# Nanobody edits against an Impact N-terminal domain-containing protein from Bacillota

Target sequence: MNYKTIKNDGIFEEEIKKSRFICQLKRVDTEEEGRQFIAQIKKEHYKATHSCSAMIIGEHAEIKRSSDDGEPSGTAGVPMLTVLEKQGLTNVVAVVTRYFGGIKLGAGGLIRAYSGSVANALKENWSS

Starting nanobody, numbered sequentially along the chain: QVQLVESGGGLVQAGGSLRLSCAASGFTVETNAMRWYRQAPGKEREWVAAILATGGRTYYADSVKGRFTISRDNAKNTVYLQMNSLKPEDTAVYYCNVRKTSDYGPSTSYWGQGTQVTVSA

Every structure and outcome here was computed, and none rests on a binding measurement.

## 1. Thr54 to Gln

Changing Thr54 to Gln in CDR2 was a large predicted loss for binding. Thr54 had hydrogen-bonded to the target's Glu13 and Arg20 and nestled against Ile22 and Tyr99, whereas Gln only grazed Arg20. The longer side chain probably did not fit a site suited to a compact hydroxyl and methyl. The starting design remained the template.

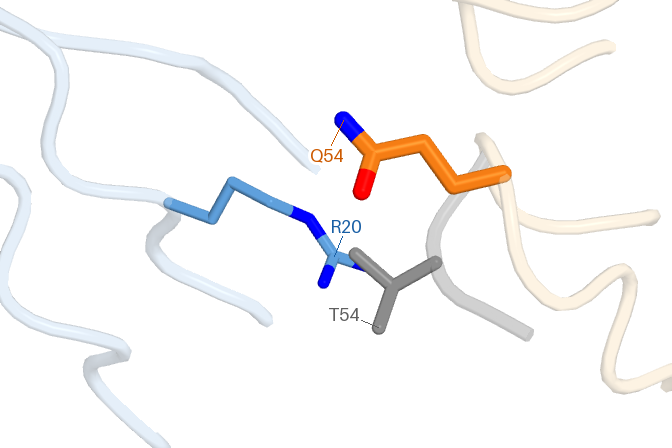
Thr54 to Gln near target Arg20, with the old binder laid onto the new pose, the old side chain gray, the new one orange and target residues blue. Dashes in these pictures mark polar contacts in a single prediction; some don't hold up in repeat predictions, and the text doesn't count them.

## 2. Arg57 to Glu

The CDR2 mutant Arg57 to Glu fell far below the template in predicted binding. Arg57 had rested against the target's His45; with Glu, the complex could not be modelled reliably. Repulsion from the target's nearby Glu44 was a plausible cause.

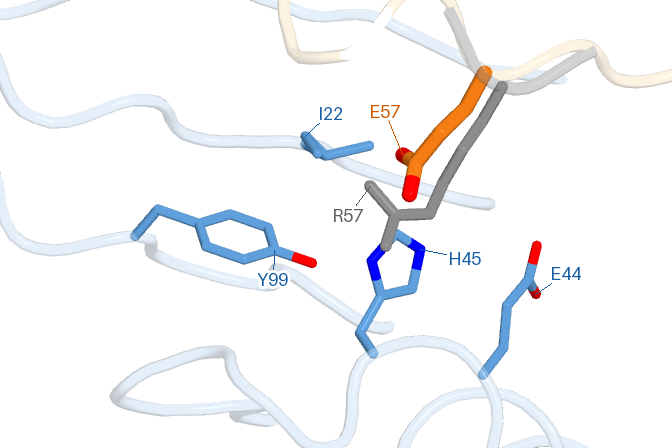
Arg57 to Glu, with target Ile22, Glu44, His45 and Tyr99.

## 3. Tyr59 to Ile and Thr101 to Phe

With Tyr59 to Ile in CDR2 and Thr101 to Phe in CDR3, the binder was predicted to underperform the template badly. Tyr59 had covered the target's Ile11 and Gln24 and hydrogen-bonded to His45, while Thr101 had only skimmed the surface around Glu14. No dependable pose emerged. Losing the ring and hydroxyl at 59 or adding bulk at 101 could each have been responsible.

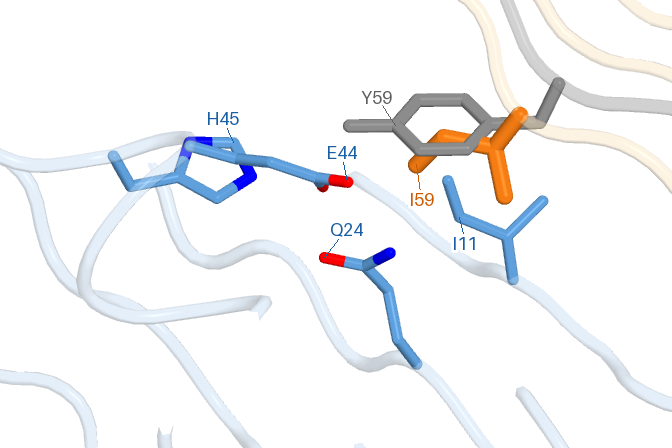
Tyr59 to Ile, with target Ile11, Gln24, Glu44 and His45.

## 4. Leu52 to Glu and Arg57 to Tyr

Leu52 to Glu with Arg57 to Tyr, both in CDR2, was a heavy loss for computed binding. Leu52 had lain across the target's Ile11, Glu13 and Ile22, and Arg57 against His45. The mutant's placement was uncertain. An acid between isoleucines and beside another acid seemed the likelier problem, though neither edit was tested alone.

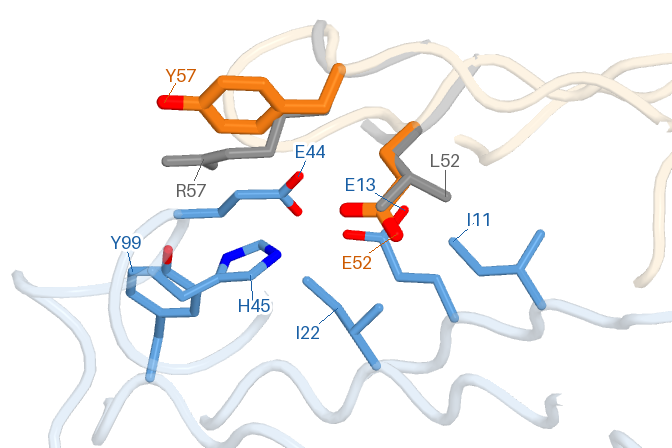
Leu52 to Glu and Arg57 to Tyr laid onto the earlier pose, with target Ile11, Glu13, Ile22, Glu44, His45 and Tyr99.

## 5. Arg57 to Gly

The Arg57 to Gly mutant underperformed the template in modelled binding. Gly made no lasting contact, and a new one between binder Ala33 and target Glu13 evidently did not make up for the packing lost at His45. Removing the side chain nevertheless cost less than making it acidic.

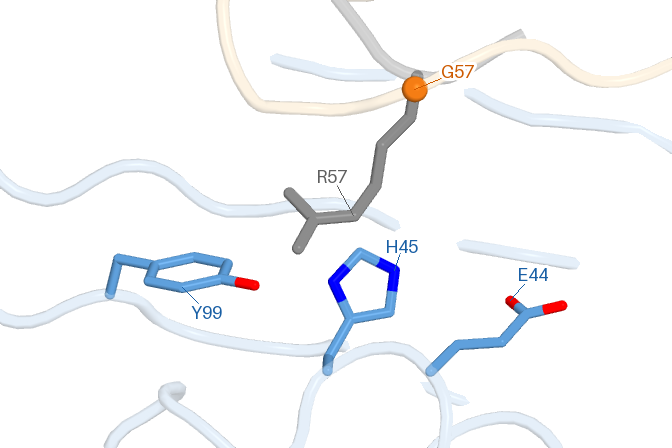
Arg57 to Gly, with target Glu44, His45 and Tyr99.

## 6. Arg57 to Leu and Thr101 to Ser

Given Arg57 to Leu and Thr101 to Ser, the binder was predicted to outperform the template. Leu57 leaned on the target's Glu44 rather than His45, and Ser101 turned a glancing contact into a hydrogen bond with target Glu14. A small hydroxyl is a natural partner for a carboxylate, but the credit could not be divided. This mutant became the template.

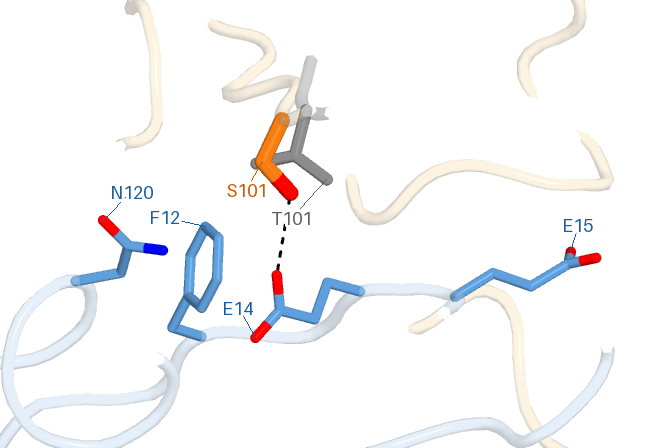
Thr101 to Ser, with target Phe12, Glu14, Glu15 and Asn120.

## 7. Thr31 to Ser

Thr31 to Ser in CDR1 was neutral for predicted binding. Both residues merely brushed the target's Arg20, so the missing methyl apparently mattered little. The template kept Thr31.

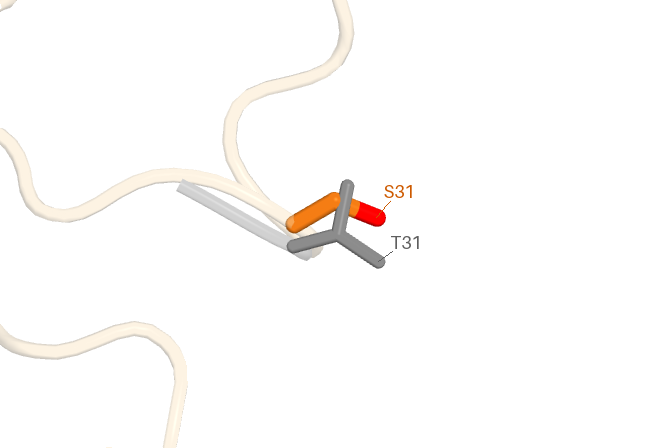
Thr31 to Ser, with no target residue close enough to be drawn.

## 8. Tyr59 to Ser and Gly105 to Thr

The mutant combining Tyr59 to Ser with Gly105 to Thr in CDR3 trailed the template by far in computed binding. Ser59 still touched the target's Ile11, but gave up Tyr's packing on Gln24 and Glu44 and its hydrogen bonds to Glu44 and His45. Thr105 lost the backbone hydrogen bond from Gly to target Asn120.

The pose shifted, forming some new bonds but breaking others, including the salt bridge from the binder's framework Glu44 to target Lys7. Ser was probably too short to replace Tyr, and Thr may have strained the loop.

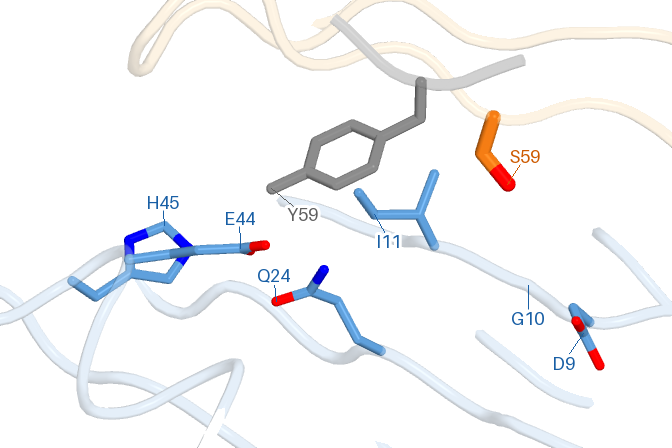
Tyr59 to Ser, with target Asp9, Gly10, Ile11, Gln24, Glu44 and His45.

## 9. Arg99 to His

With Arg99 to His in CDR3, the binder was predicted to underperform the template. Arg99 had lain against the target's Phe12 and Lys123 and hydrogen-bonded to the Asn120 backbone. His kept Phe12 but bonded to Glu124 instead, perhaps lacking the reach for Asn120. Binder Leu57 and Ser107 also lost contacts.

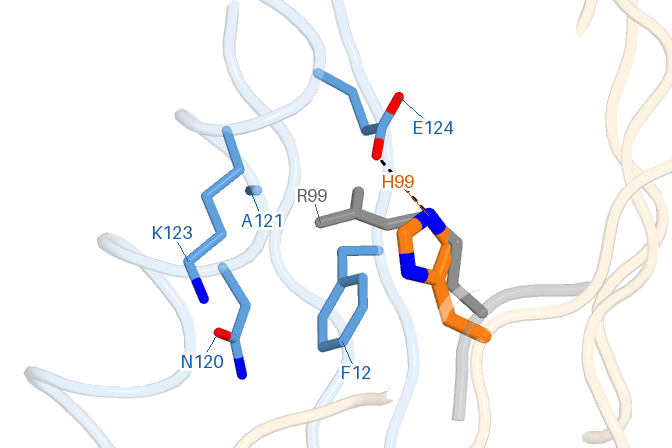
Arg99 to His, with target Phe12, Asn120, Ala121, Lys123 and Glu124.

## 10. Arg99 to Gln

Arg99 to Gln was a predicted gain for binding. Gln preserved both the packing on target Phe12 and the hydrogen bond to the Asn120 backbone, dropping the contact with Lys123. Its neutral amide plausibly did Arg's job without holding a positive charge beside that lysine. Gln99 entered the template.

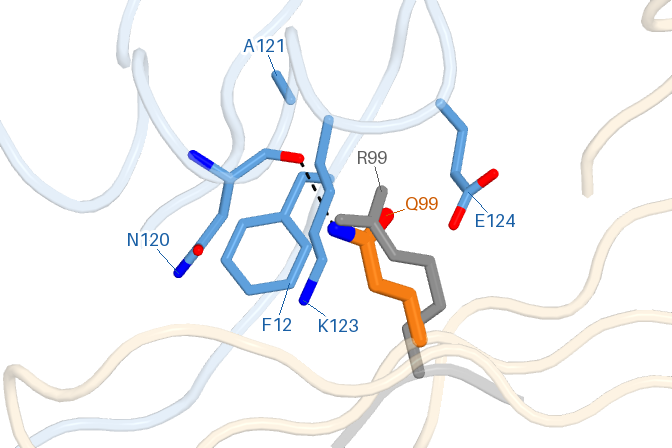
Arg99 to Gln, with target Phe12, Asn120, Ala121, Lys123 and Glu124.

## 11. Leu52 to Met and Ser109 to Thr

The mutant carrying Leu52 to Met and, in CDR3, Ser109 to Thr underperformed the template in modelled binding. Met touched the same target residues as Leu (Ile11, Glu13 and Ile22), and Thr retained Ser's hydrogen bond to target Glu124. The contacts did not explain the decline.

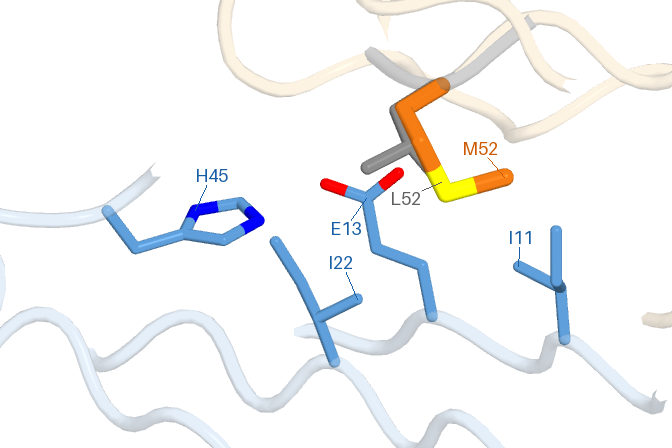
Leu52 to Met, with target Ile11, Glu13, Ile22 and His45.

## 12. Ala33 to Ile and Pro106 to Thr

With Ala33 to Ile in CDR1 and Pro106 to Thr in CDR3, the binder was predicted to perform much like the template. Ala had scarcely reached the target's Glu13, whereas Ile packed along Ile11, Phe12 and Glu13. Position 106 stayed peripheral, near target Asn120. Binder Trp47 lost its hold on target Asn8, and binder Tyr104 left Leu105, possibly cancelling the added packing. Neither edit was kept.

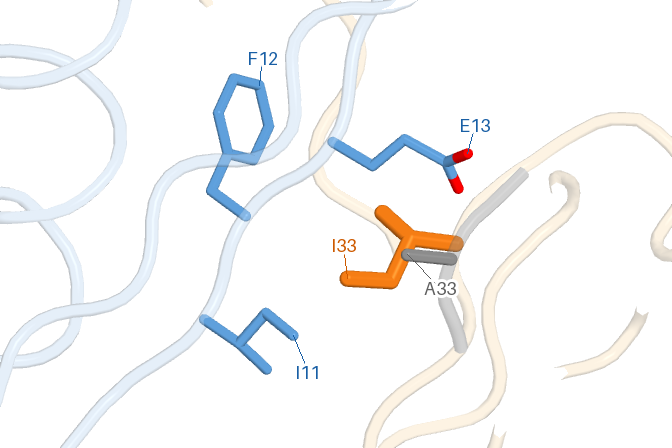
Ala33 to Ile, with target Ile11, Phe12 and Glu13.

## 13. Ala53 to Lys and Ser109 to Arg

Ala53 to Lys in CDR2, together with Ser109 to Arg, was a large loss for predicted binding. Lys53 kept the backbone hydrogen bond to target Glu13 and gained a salt bridge to Glu15, but pressed against the like-charged Arg20. Arg109 forfeited Ser's hydrogen bond to target Glu124 and hovered near Lys123. Both new positive charges thus had positive neighbours, which may have outweighed the salt bridge.

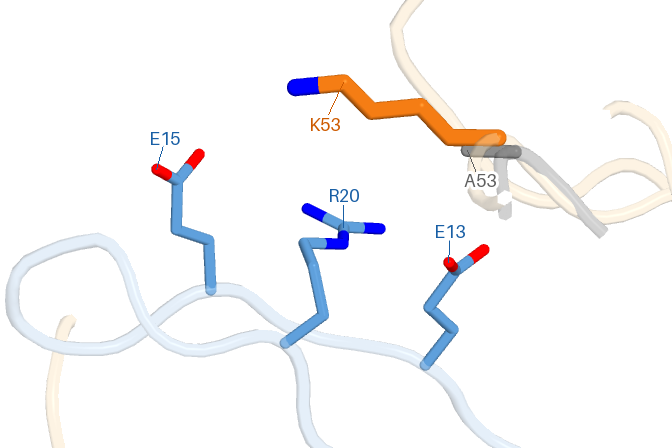
Ala53 to Lys, with target Glu13, Glu15 and Arg20.

## 14. Thr54 to Ser and Ser102 to Gly

The mutant pairing Thr54 to Ser with Ser102 to Gly in CDR3 fell short of the template in computed binding. Ser54 maintained the hydrogen bonding to target Glu13 but no longer packed against Ile22 and Tyr99. Position 102 only grazed target Glu14 either way. This pointed to Thr's methyl, although extra loop flexibility from Gly could have contributed.

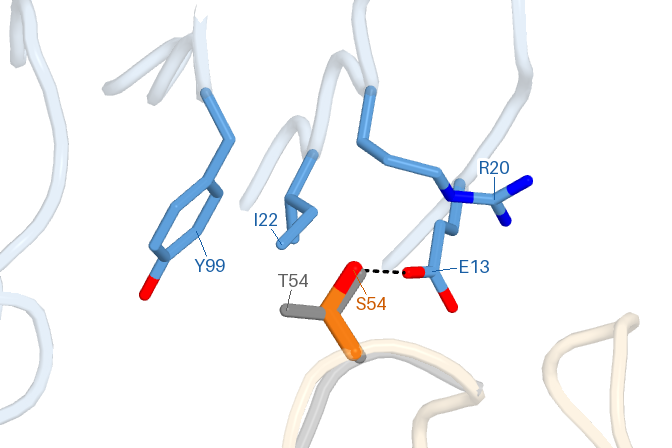
Thr54 to Ser, with target Glu13, Arg20, Ile22 and Tyr99.

## 15. Leu57 to Gly and Pro106 to Thr

Given Leu57 to Gly and Pro106 to Thr, the binder was predicted to roughly match the template, which was retained. By now Leu57 only brushed the target's Glu44 and His45, so Gly probably had little to lose, unlike when it replaced Arg. Thr106 again sat loosely by target Asn120 and Lys123. Elsewhere, binder Thr54 and Ser101 gained contacts while Tyr104 and Ser107 shed some.

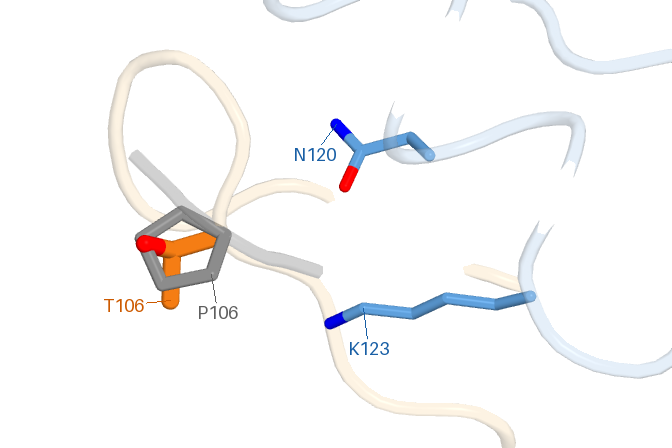
Pro106 to Thr, with target Asn120 and Lys123.

## 16. Gln99 to Thr and Pro106 to Asn

Gln99 to Thr with Pro106 to Asn was a steep loss for modelled binding. Like His before it, Thr99 stayed on target Phe12 but traded the Asn120 backbone bond for one to Glu124. Asn106, like Pro, hardly touched the target. Binder Arg35 gained a salt bridge to Glu124, while Trp47 and Ser107 lost contacts. The parallel with His suggested that reaching Asn120 mattered, though Asn106 could have shared the blame.

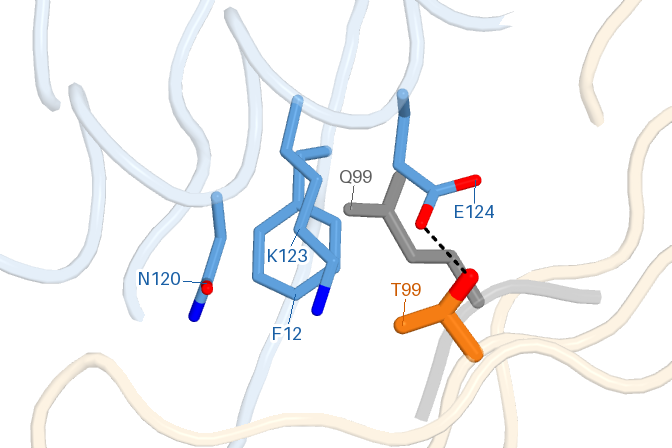
Gln99 to Thr, with target Phe12, Asn120, Lys123 and Glu124.

## 17. Leu57 to Trp and Pro106 to Gln

The mutant with Leu57 to Trp and Pro106 to Gln outperformed the template in predicted binding. The broad indole settled against the target's Glu44 and His45, which Leu had only skimmed. Gln106 remained marginal, near target Asn120 and Lys123, and the other CDR3 contacts shifted much as in mutant 15. Trp was therefore the likelier contributor, though it was not isolated. Both edits joined the template.

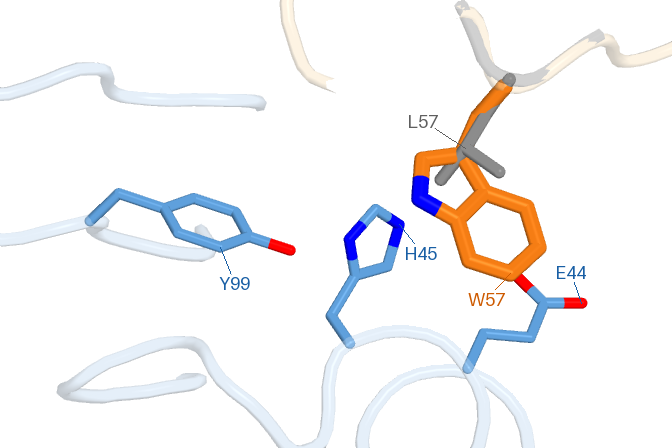
Leu57 to Trp, with target Glu44, His45 and Tyr99.

## 18. Thr54 to Tyr and Trp57 to Asn

With Thr54 to Tyr and Trp57 to Asn, the binder was predicted to underperform the template. Tyr54 held no stable contact, abandoning the target's Glu13, Ile22 and Tyr99, and was presumably too large for the site. Asn57 hydrogen-bonded to target Glu44 but lacked Trp's packing. Binder Asp62 also came close to the like-charged target Asp9. Neither edit was kept.

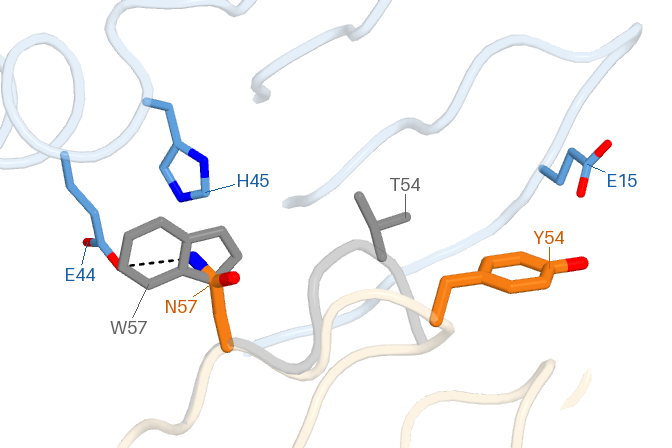
Thr54 to Tyr and Trp57 to Asn, with the old binder laid onto the new pose and target Glu15, Glu44 and His45 drawn.

## The final design

Mutant 17 was the best overall, with a confidently modelled interface and far better predicted binding than the start. Its net edits were Arg57 to Trp, Arg99 to Gln, Thr101 to Ser and Pro106 to Gln.

Final sequence: QVQLVESGGGLVQAGGSLRLSCAASGFTVETNAMRWYRQAPGKEREWVAAILATGGWTYYADSVKGRFTISRDNAKNTVYLQMNSLKPEDTAVYYCNVQKSSDYGQSTSYWGQGTQVTVSA

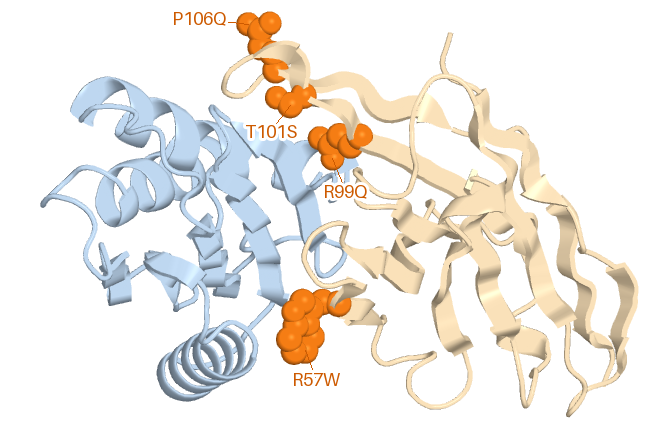
The final complex, with the target pale blue, the binder pale orange and side chains that differ from the start as orange spheres.

## What the predictions favored

CDR2 gripped the target strands bearing Ile11, Glu13 and Ile22. The predictions favored hydrophobic Leu at binder position 52, small Ala at 53, and Thr at 54, which offered both a hydroxyl and a methyl. Beside target Glu44 and His45, they favored a broad packing surface such as Trp at 57, and Tyr's ring and hydroxyl at 59.

In CDR3, they favored a neutral hydrogen-bond donor at 99 long enough to reach the target's Asn120 backbone past Phe12, and Ser at 101 and 109 facing target Glu14 and Glu124. Binder Tyr104, packed on target Ile16, Arg112 and Ala113, and framework Glu44 and Trp47, engaging target Lys7 and Asn8, also carried the interface but were never varied. Positions 31, 33 and 106 tolerated some change.

The predictions argued against an acid at 57, longer side chains at 54 and His at 99. From paired edits, and so less certainly, they also discouraged an acid at 52, smaller residues at 59, replacing Gly105, and positive charges beside target Arg20 or Lys123.